Engineer: The target is a bacterial PqqD family protein: MSTVYVARNPRVAARILDGEMMIMSGRDSTLFTLNRTATILWQWADGTTPLDRIVEQRICSEYNVEAAQALQDAEALARELASHEILEISDQPISEPAVLRGDRQ

The starting minibinder is: SEIEKQENLILSARRLMLLTMIIRDIYGDKDPDINKSLDDFYEKVKKEPDKKRTLKEALDEIFGDFPDLKEDFLKNYKFIIINF

This is the structural model for those sequences.
């Protein structure tokens, strides 16, 4: 499995309460509610930490789950959120989110 | 239907409080009269942390005096729960 990186879209409406969150996609008016584990993934999506590192160090360390399955689930989640422009996903580190690069257009 | 599936979703107090924050972000500036209903619902939910509601019950309580906003919300927004 190749290394992937995930970066939060800084322009989404998001609210966090007690370790869970709700996010509104500005693209298609979809409201996502994330449980505690998915919220951890989103919070650590800084563009420069590999996804497998986030899963291993922040999710598997706190939950009794098998790492390979957790990584598969995390990548599927990240790709779903990326399809709604909540996250960016890339095989290269992400230093500037695409939303900020696209603002010049 | 997608709306019927969403109306039966059961939401914890925490998710109900988050829902009120998001609804305020959508409507609170342009329809400020709803802010009192949102405040009242938020405080009710906060005082009963173990009580769950369906999405339908929550929307009925929040939008009771605002049926045009309820219809707008249900037509334009899709609710997806992400469990990881």
């Amino acid at each position: 499995m190749s290394t992937v990186y995930v970066a939060r879209n800084p322009r989404v409406a998001a609210r966090i309460l007690d370790g869970e969150m709700m996010i509104m996609s500005g693209r298609d008016s979809t409201l996502f509610t994330l449980n505690r584990t998915a919220t951890i993934l989103w919070q650590w999506a800084d563009g420069t930490t590999p996804l497998d590192r986030i899963v291993e160090q922040r999710i598997c360390s706190e939950y009794n789950v098998e790492a390979a399955q957790a990584l598969q689930d995390a990548e599927a989640l990240a790709r779903e959120l990326a399809s709604h422009e909540i996250l960016e996903i890339s095989d290269q580190p992400i230093s500037e989110p695409a939303v900020l690069r696209g603002d010049r257009q | 239907s997608e709306i019927e599936k969403q109306e039966n979703l059961i939401l914890s107090a925490r998710r109900l409080m988050l829902l009120t924050m998001i609804i305020r972000d959508i409507y609170g500036d342009k329809d400020p009269d709803i802010n009192k209903s949102l405040d009242d619902f938020y405080e009710k939910v906060k005082k009963e942390p173990d009580k769950k509601r369906t999405l339908k019950e929550a929307l009925d309580e929040i939008f009771g005096d605002f049926p045009d906003l309820k219809e707008d919300f249900l037509k334009n927004y899709k609710f997806i729960i992400i469990n990881f």

Analyst: All structures and binding effects here are a model's plausible guesses, not measurements.

Engineer: In binder helix 2, Leu19 touches target Met22, and Ile22 touches target Arg15, Met22 and Leu31. Is p.Leu19Lys + p.Ile22Val beneficial, detrimental or neutral?

Analyst: Strongly detrimental, by prediction, so the start remains the incumbent. No reliable pose emerges. Adding charge and trimming a side chain may both spoil nonpolar packing.

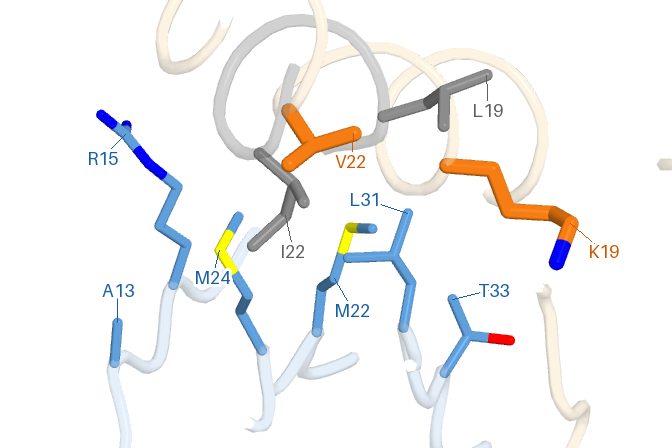
Changes p.Leu19Lys + p.Ile22Val near target Arg15, Met22 and Leu31, with old side chains gray, new ones orange and target residues blue. Dashes in these pictures mark polar contacts in a single prediction; the description keeps to bonds found in a majority of the models.

Engineer: Assume p.Leu19Ile + p.Phe79Pro. Both old residues contact target Met22, and Phe79, on the binder's strand, also meets target Leu31 and Thr33. Is binding predicted to drop?

Analyst: Yes, it is. The pose is uncertain, but proline could distort the strand that pairs with the target.

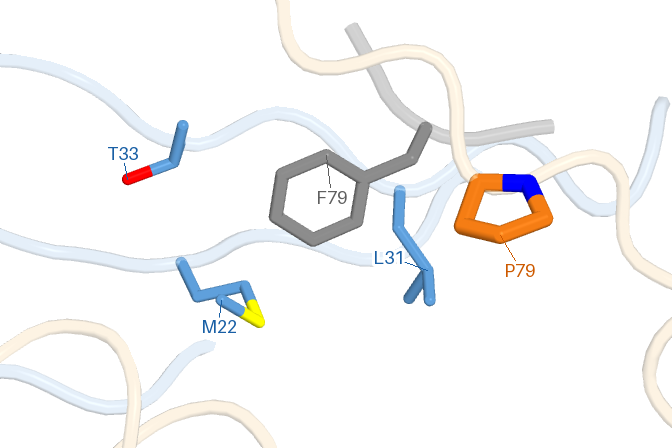
Change p.Phe79Pro, overlaid on the earlier pose, with target Met22, Leu31 and Thr33.

Engineer: Binder Leu18 lies against target Arg15, Ile16, Leu17, Met21 and Met22, and loop residue Tyr77 against target Met24, Ser29 and Leu31. Does p.Leu18Asp + p.Tyr77Gln bind more tightly than the incumbent?

Analyst: No, far less tightly in the model, with no dependable pose. Burying aspartate is probably costly, though neither change is isolated.

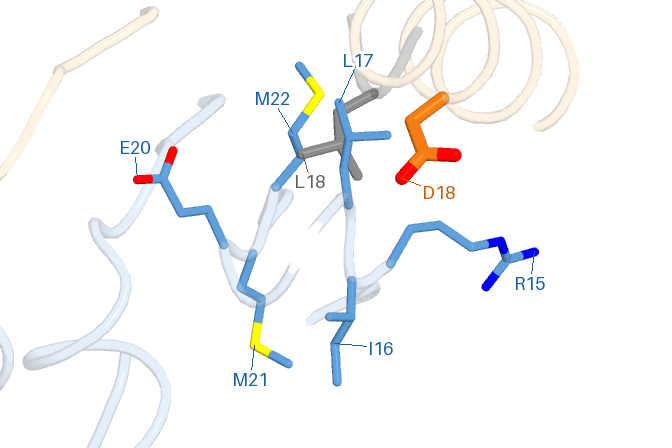
Change p.Leu18Asp beside target Leu17, Met21 and Met22.

Engineer: Binder Arg15 engages target Glu20 and Thr33, while terminal Phe84 rests on a patch including target Ala38 and Leu77. What happens with p.Arg15Leu + p.Phe84Asp?

Analyst: Predicted binding gets much weaker, and placement is unclear. Leucine cannot keep the salt bridge to the glutamate, and aspartate may suit that patch poorly.

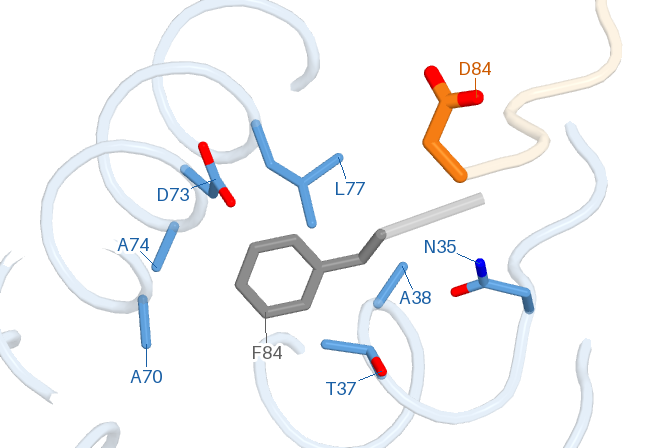
Change p.Phe84Asp near target Ala38, Asp73 and Leu77.

Engineer: Binder Arg15 and Asp25 form salt bridges with target Glu20 and Arg15, respectively. Which label fits p.Arg15Pro + p.Asp25Glu?

Analyst: Detrimental, by prediction. No trustworthy pose results, but proline removes a positive charge and likely disturbs helix 2.

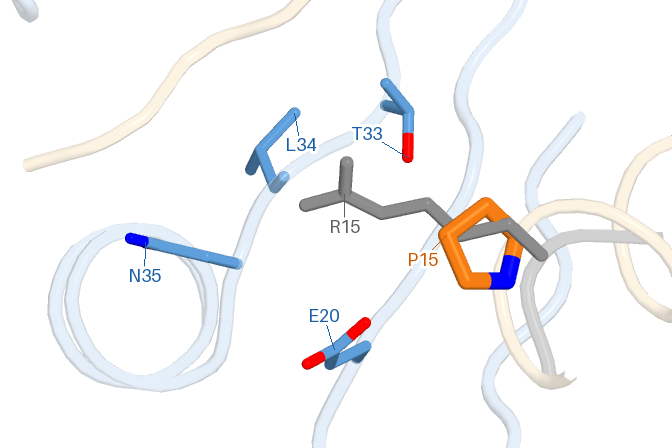
Change p.Arg15Pro near target Glu20 and Thr33.

Engineer: Assume p.Ile22Phe + p.Phe84Trp, enlarging residues that touch target Met22 and Leu77, respectively. Is binding predicted to drop?

Analyst: No, it's predicted to rise, making this the incumbent. Binder Phe22 additionally reaches target Ala13, Ala14, Ile23 and Met24. Binder Trp84 adds target Leu41 and a backbone hydrogen bond to Asn35. Binder Leu19, Ile26 and Tyr77 lose some packing. Broader aromatic coverage may outweigh that, but neither change earns sole credit.

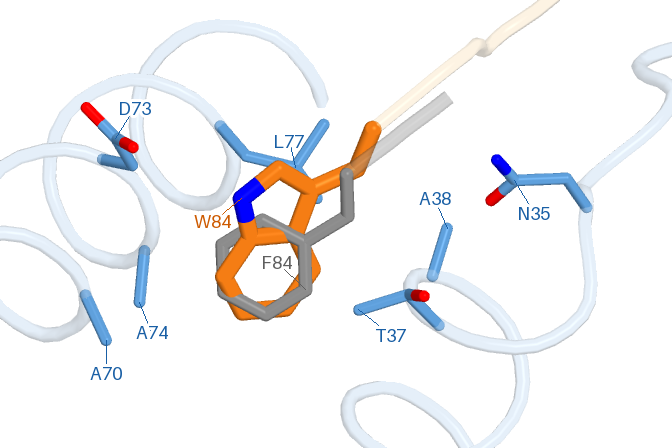
Change p.Phe84Trp near target Asn35, Ala38 and Leu77.

Engineer: Binder Arg14 pairs with target Glu20, and strand residue Ile82 nestles against target Phe32, Leu34 and Leu77. Does p.Arg14Lys + p.Ile82Leu bind more tightly?

Analyst: No, less tightly, as modelled. The lysine pairs with target Asp18 instead. The leucine keeps target Phe32 and gains Leu81, but loses Leu34, Leu77 and a backbone bond to Asn35. Either rearrangement could be responsible.

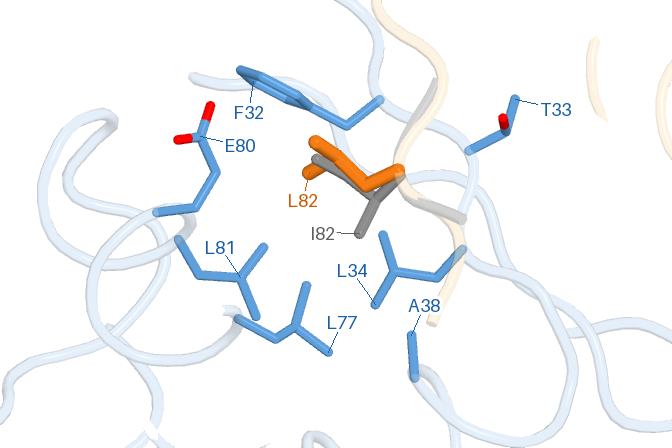
Change p.Ile82Leu among target Phe32, Leu34, Leu77 and Leu81.

Engineer: What happens with p.Leu18Tyr, where leucine sits against target Leu17 and Met22?

Analyst: Computed binding gets much weaker, without a credible pose. The ring is probably too bulky for this site.

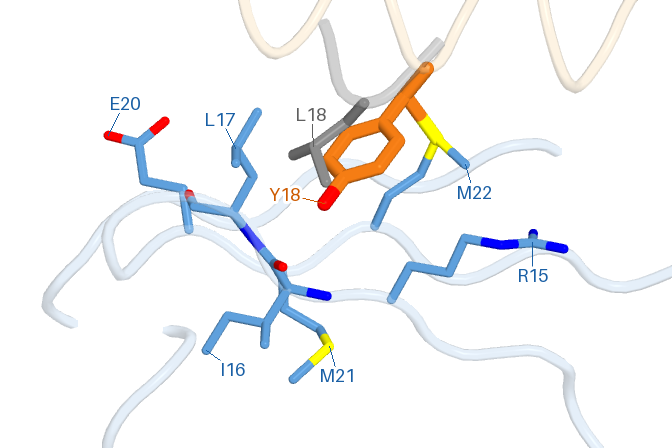
Change p.Leu18Tyr beside target Leu17, Met21 and Met22.

Engineer: Binder Lys78 makes backbone hydrogen bonds with target Ser29 and Leu31. Is p.Lys78Leu beneficial, detrimental or neutral?

Analyst: Strongly detrimental, the model says. Leucine touches target Thr30, but the Ser29 bond disappears, and binder Tyr77 leaves target Met24. The strand's start may loosen, despite extra packing by binder Phe79.

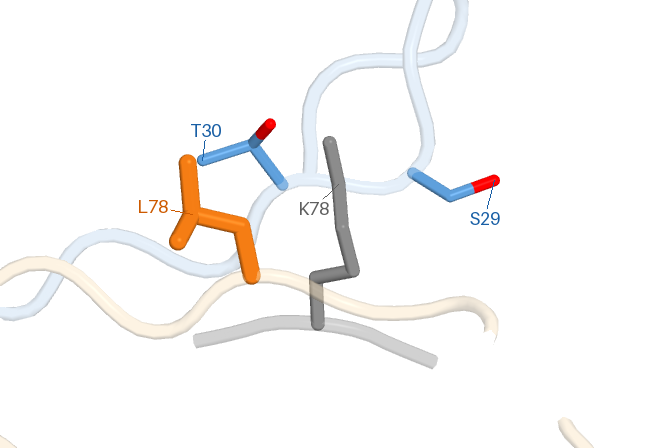
Change p.Lys78Leu beside target Ser29 and Thr30.

Engineer: Assume p.Trp84Gln, replacing the ring that covers target Ala38, Leu41, Ile59 and Leu77. Is binding predicted to drop?

Analyst: No, it's predicted to rise, and this becomes the incumbent. Glutamine only grazes target Asn35. Binder Phe79 gains target Met22 and Thr33, while binder Ile82 gains target Glu80 but loses its Asn35 backbone bond. The strand may settle better, though the contacts don't clearly explain the gain.

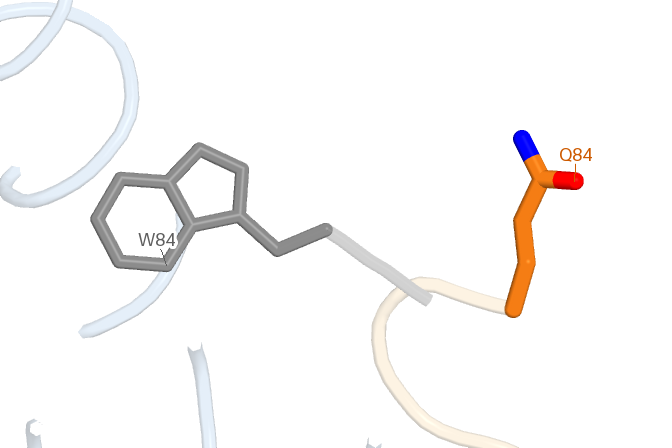
Change p.Trp84Gln, with the old binder overlaid on the new pose and no target residue close enough to draw.

Engineer: Binder Arg15 still pairs with target Glu20, while Val45, in binder helix 3, has no lasting target contact. Does p.Arg15Gln + p.Val45Ala bind more tightly?

Analyst: No, less tightly, by prediction. Glutamine merely brushes target Glu20, Met22 and Thr33, and alanine makes no steady contact. The lost salt bridge is a likely cause, though alanine could affect the fold.

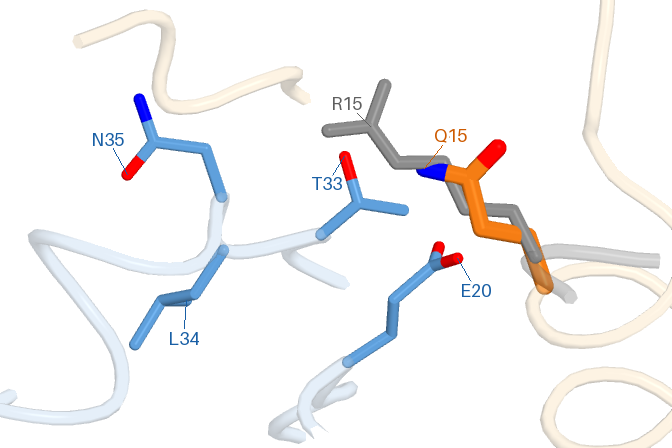
Change p.Arg15Gln near target Glu20 and Thr33.

Engineer: Binder Ile82 now contacts target Phe32, Leu34, Glu80 and Leu81. What happens with p.Ile82Ser?

Analyst: Expected binding gets much weaker. Serine keeps the backbone bond to target Thr33 but packs only against Leu34, apparently leaving a hydrophobic pocket underfilled.

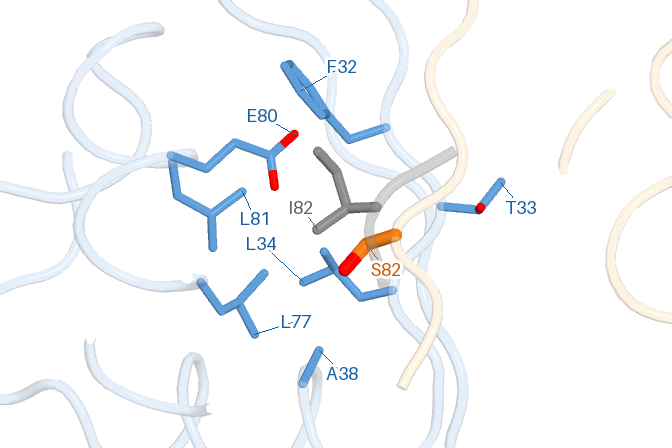
Change p.Ile82Ser among target Phe32, Leu34 and Leu81.

Engineer: Binder Arg15 meets target Glu20 and Thr33, and binder Leu18 covers the site around target Leu17 and Met22. Which label fits p.Arg15Lys + p.Leu18Ile?

Analyst: Beneficial, as computed, so both enter the incumbent. Each keeps its partners. Binder Ser12 gains a hydrogen bond to target Glu20, and binder Leu19 regains target Met22, while binder Phe22 and Tyr77 each shed some packing. The helix may seat better.

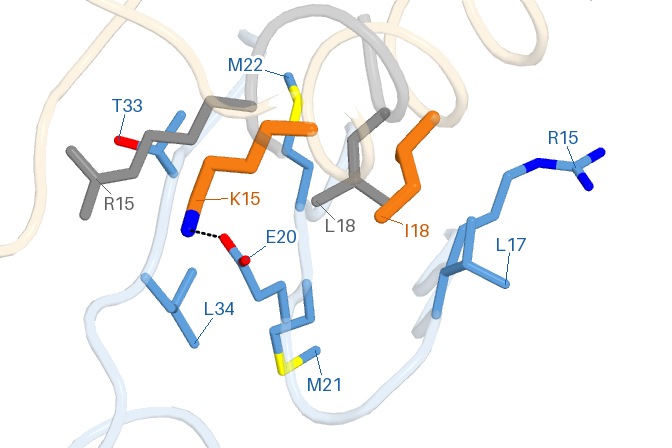
Changes p.Arg15Lys + p.Leu18Ile near target Leu17, Glu20, Met22 and Thr33.

Engineer: Assume p.Phe22Leu + p.Phe73Val. Binder Phe22 spreads over target Met22 and its neighbours, sharing target Leu31 with Phe73 of binder helix 5. Is binding predicted to drop?

Analyst: Yes, sharply, with no convincing pose. Shrinking both rings probably strips away hydrophobic coverage.

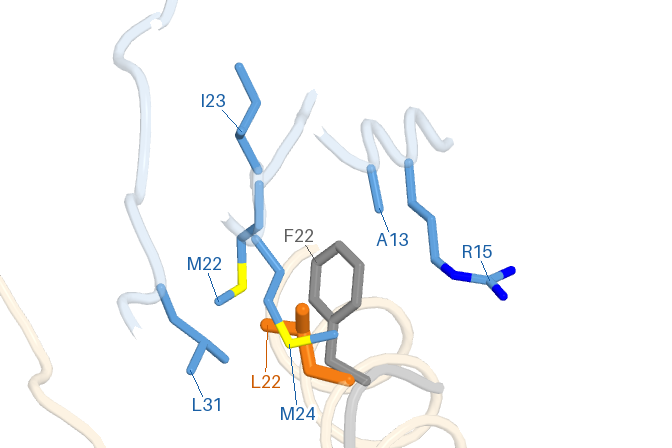
Change p.Phe22Leu, overlaid on the earlier pose, with target Met22, Met24 and Leu31.

Engineer: Binder Ile82 fills the pocket by target Phe32, and binder Gln84 skims target Asn35. Does p.Ile82Ser + p.Gln84Lys bind more tightly?

Analyst: No, far less tightly in the model. Serine and lysine make only backbone hydrogen bonds, to target Thr33 and Asn35 respectively. Since serine alone does similar harm, the emptied pocket is the likely cause.

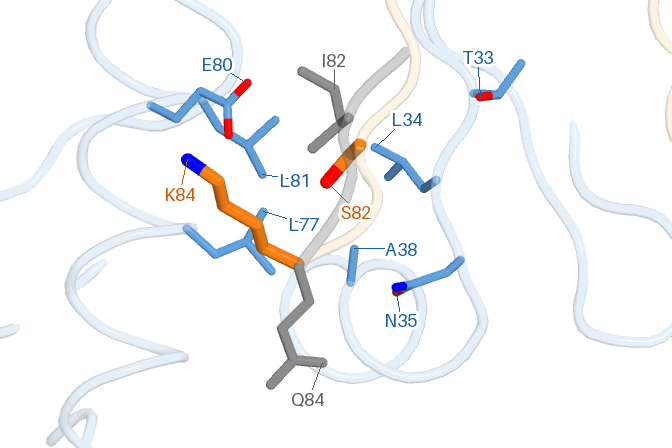
Changes p.Ile82Ser + p.Gln84Lys near target Thr33, Leu34 and Asn35.

Engineer: Binder loop residue Leu11 lightly touches target Thr33, and binder Lys15 pairs with target Glu20. What happens with p.Leu11Thr + p.Lys15Arg?

Analyst: Predicted binding gets much weaker. Charge is preserved, and without a reliable pose, contacts offer no explanation.

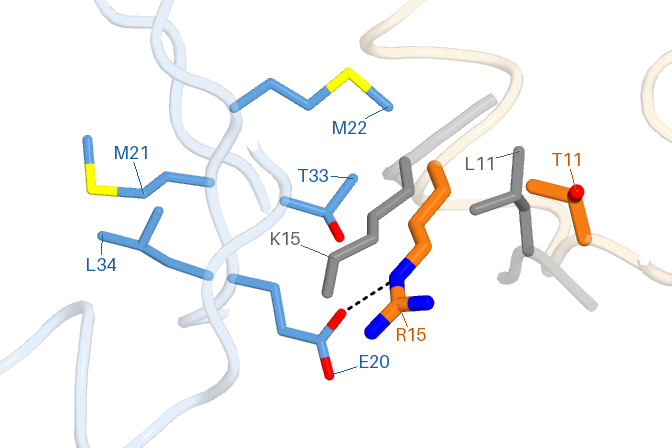
Changes p.Leu11Thr + p.Lys15Arg near target Glu20 and Thr33.

Engineer: Which label fits p.Lys15Arg alone, at that contact with target Glu20 and Thr33?

Analyst: Strongly detrimental, by prediction. Arginine keeps both partners and bonds to the backbone of target Leu34, but binder Leu19 loses target Met22 and binder Phe79 loses target Thr33. Lysine seems to accommodate neighbouring packing better, at least alongside binder Ile18.

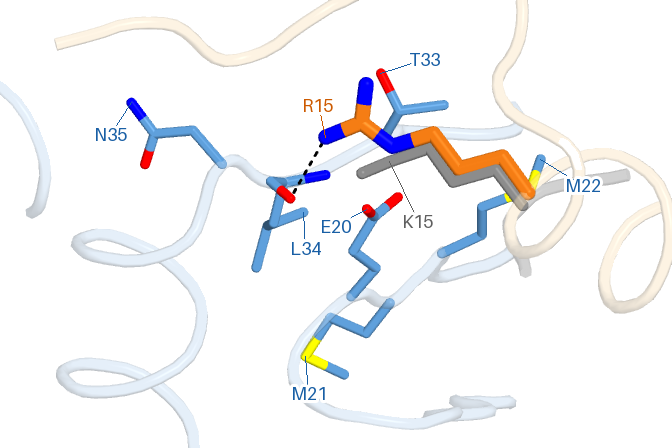
Change p.Lys15Arg near target Glu20, Thr33 and Leu34.

Engineer: Which design ranks best overall?

Analyst: The one carrying p.Arg15Lys + p.Leu18Ile + p.Ile22Phe + p.Phe84Gln, predicted to bind far better than the start: SEIEKQENLILSARKLMILTMFIRDIYGDKDPDINKSLDDFYEKVKKEPDKKRTLKEALDEIFGDFPDLKEDFLKNYKFIIINQ

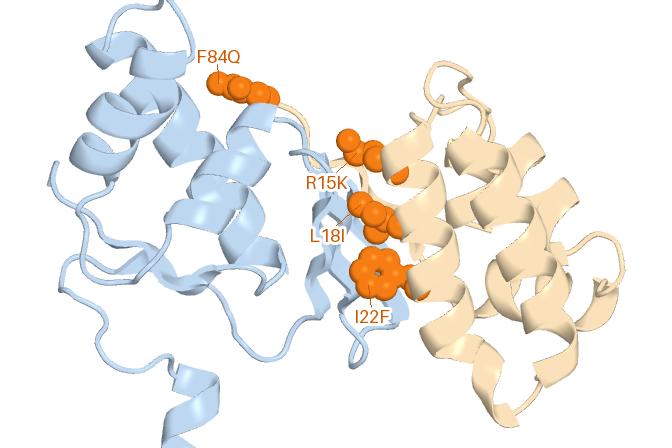
The final complex, with the target pale blue, the binder pale orange and side chains differing from the start as orange spheres.

Engineer: What does this target want from a binder?

Analyst: The predictions favor a closely fitted helix beside a paired strand. On the binder's helix, that means a medium aliphatic residue at 18 and phenylalanine at 22, both against target Met22. Around them, binder Arg14 and Lys15 pair with target Glu20, and binder Asp25 with target Arg15.

On the binder's strand, they favor backbone pairing through Lys78, Ile80 and Ile82, with Phe79 packed alongside and Ile82 filling the pocket at target Phe32 and Leu34. Binder position 84 needs no large ring.

They disfavor tyrosine at binder position 18, leucine at 78, serine at 82, and arginine at 15 alongside Ile18. Prolines in the helix or strand and charges on nonpolar contacts also look risky, though that evidence comes only from combined changes.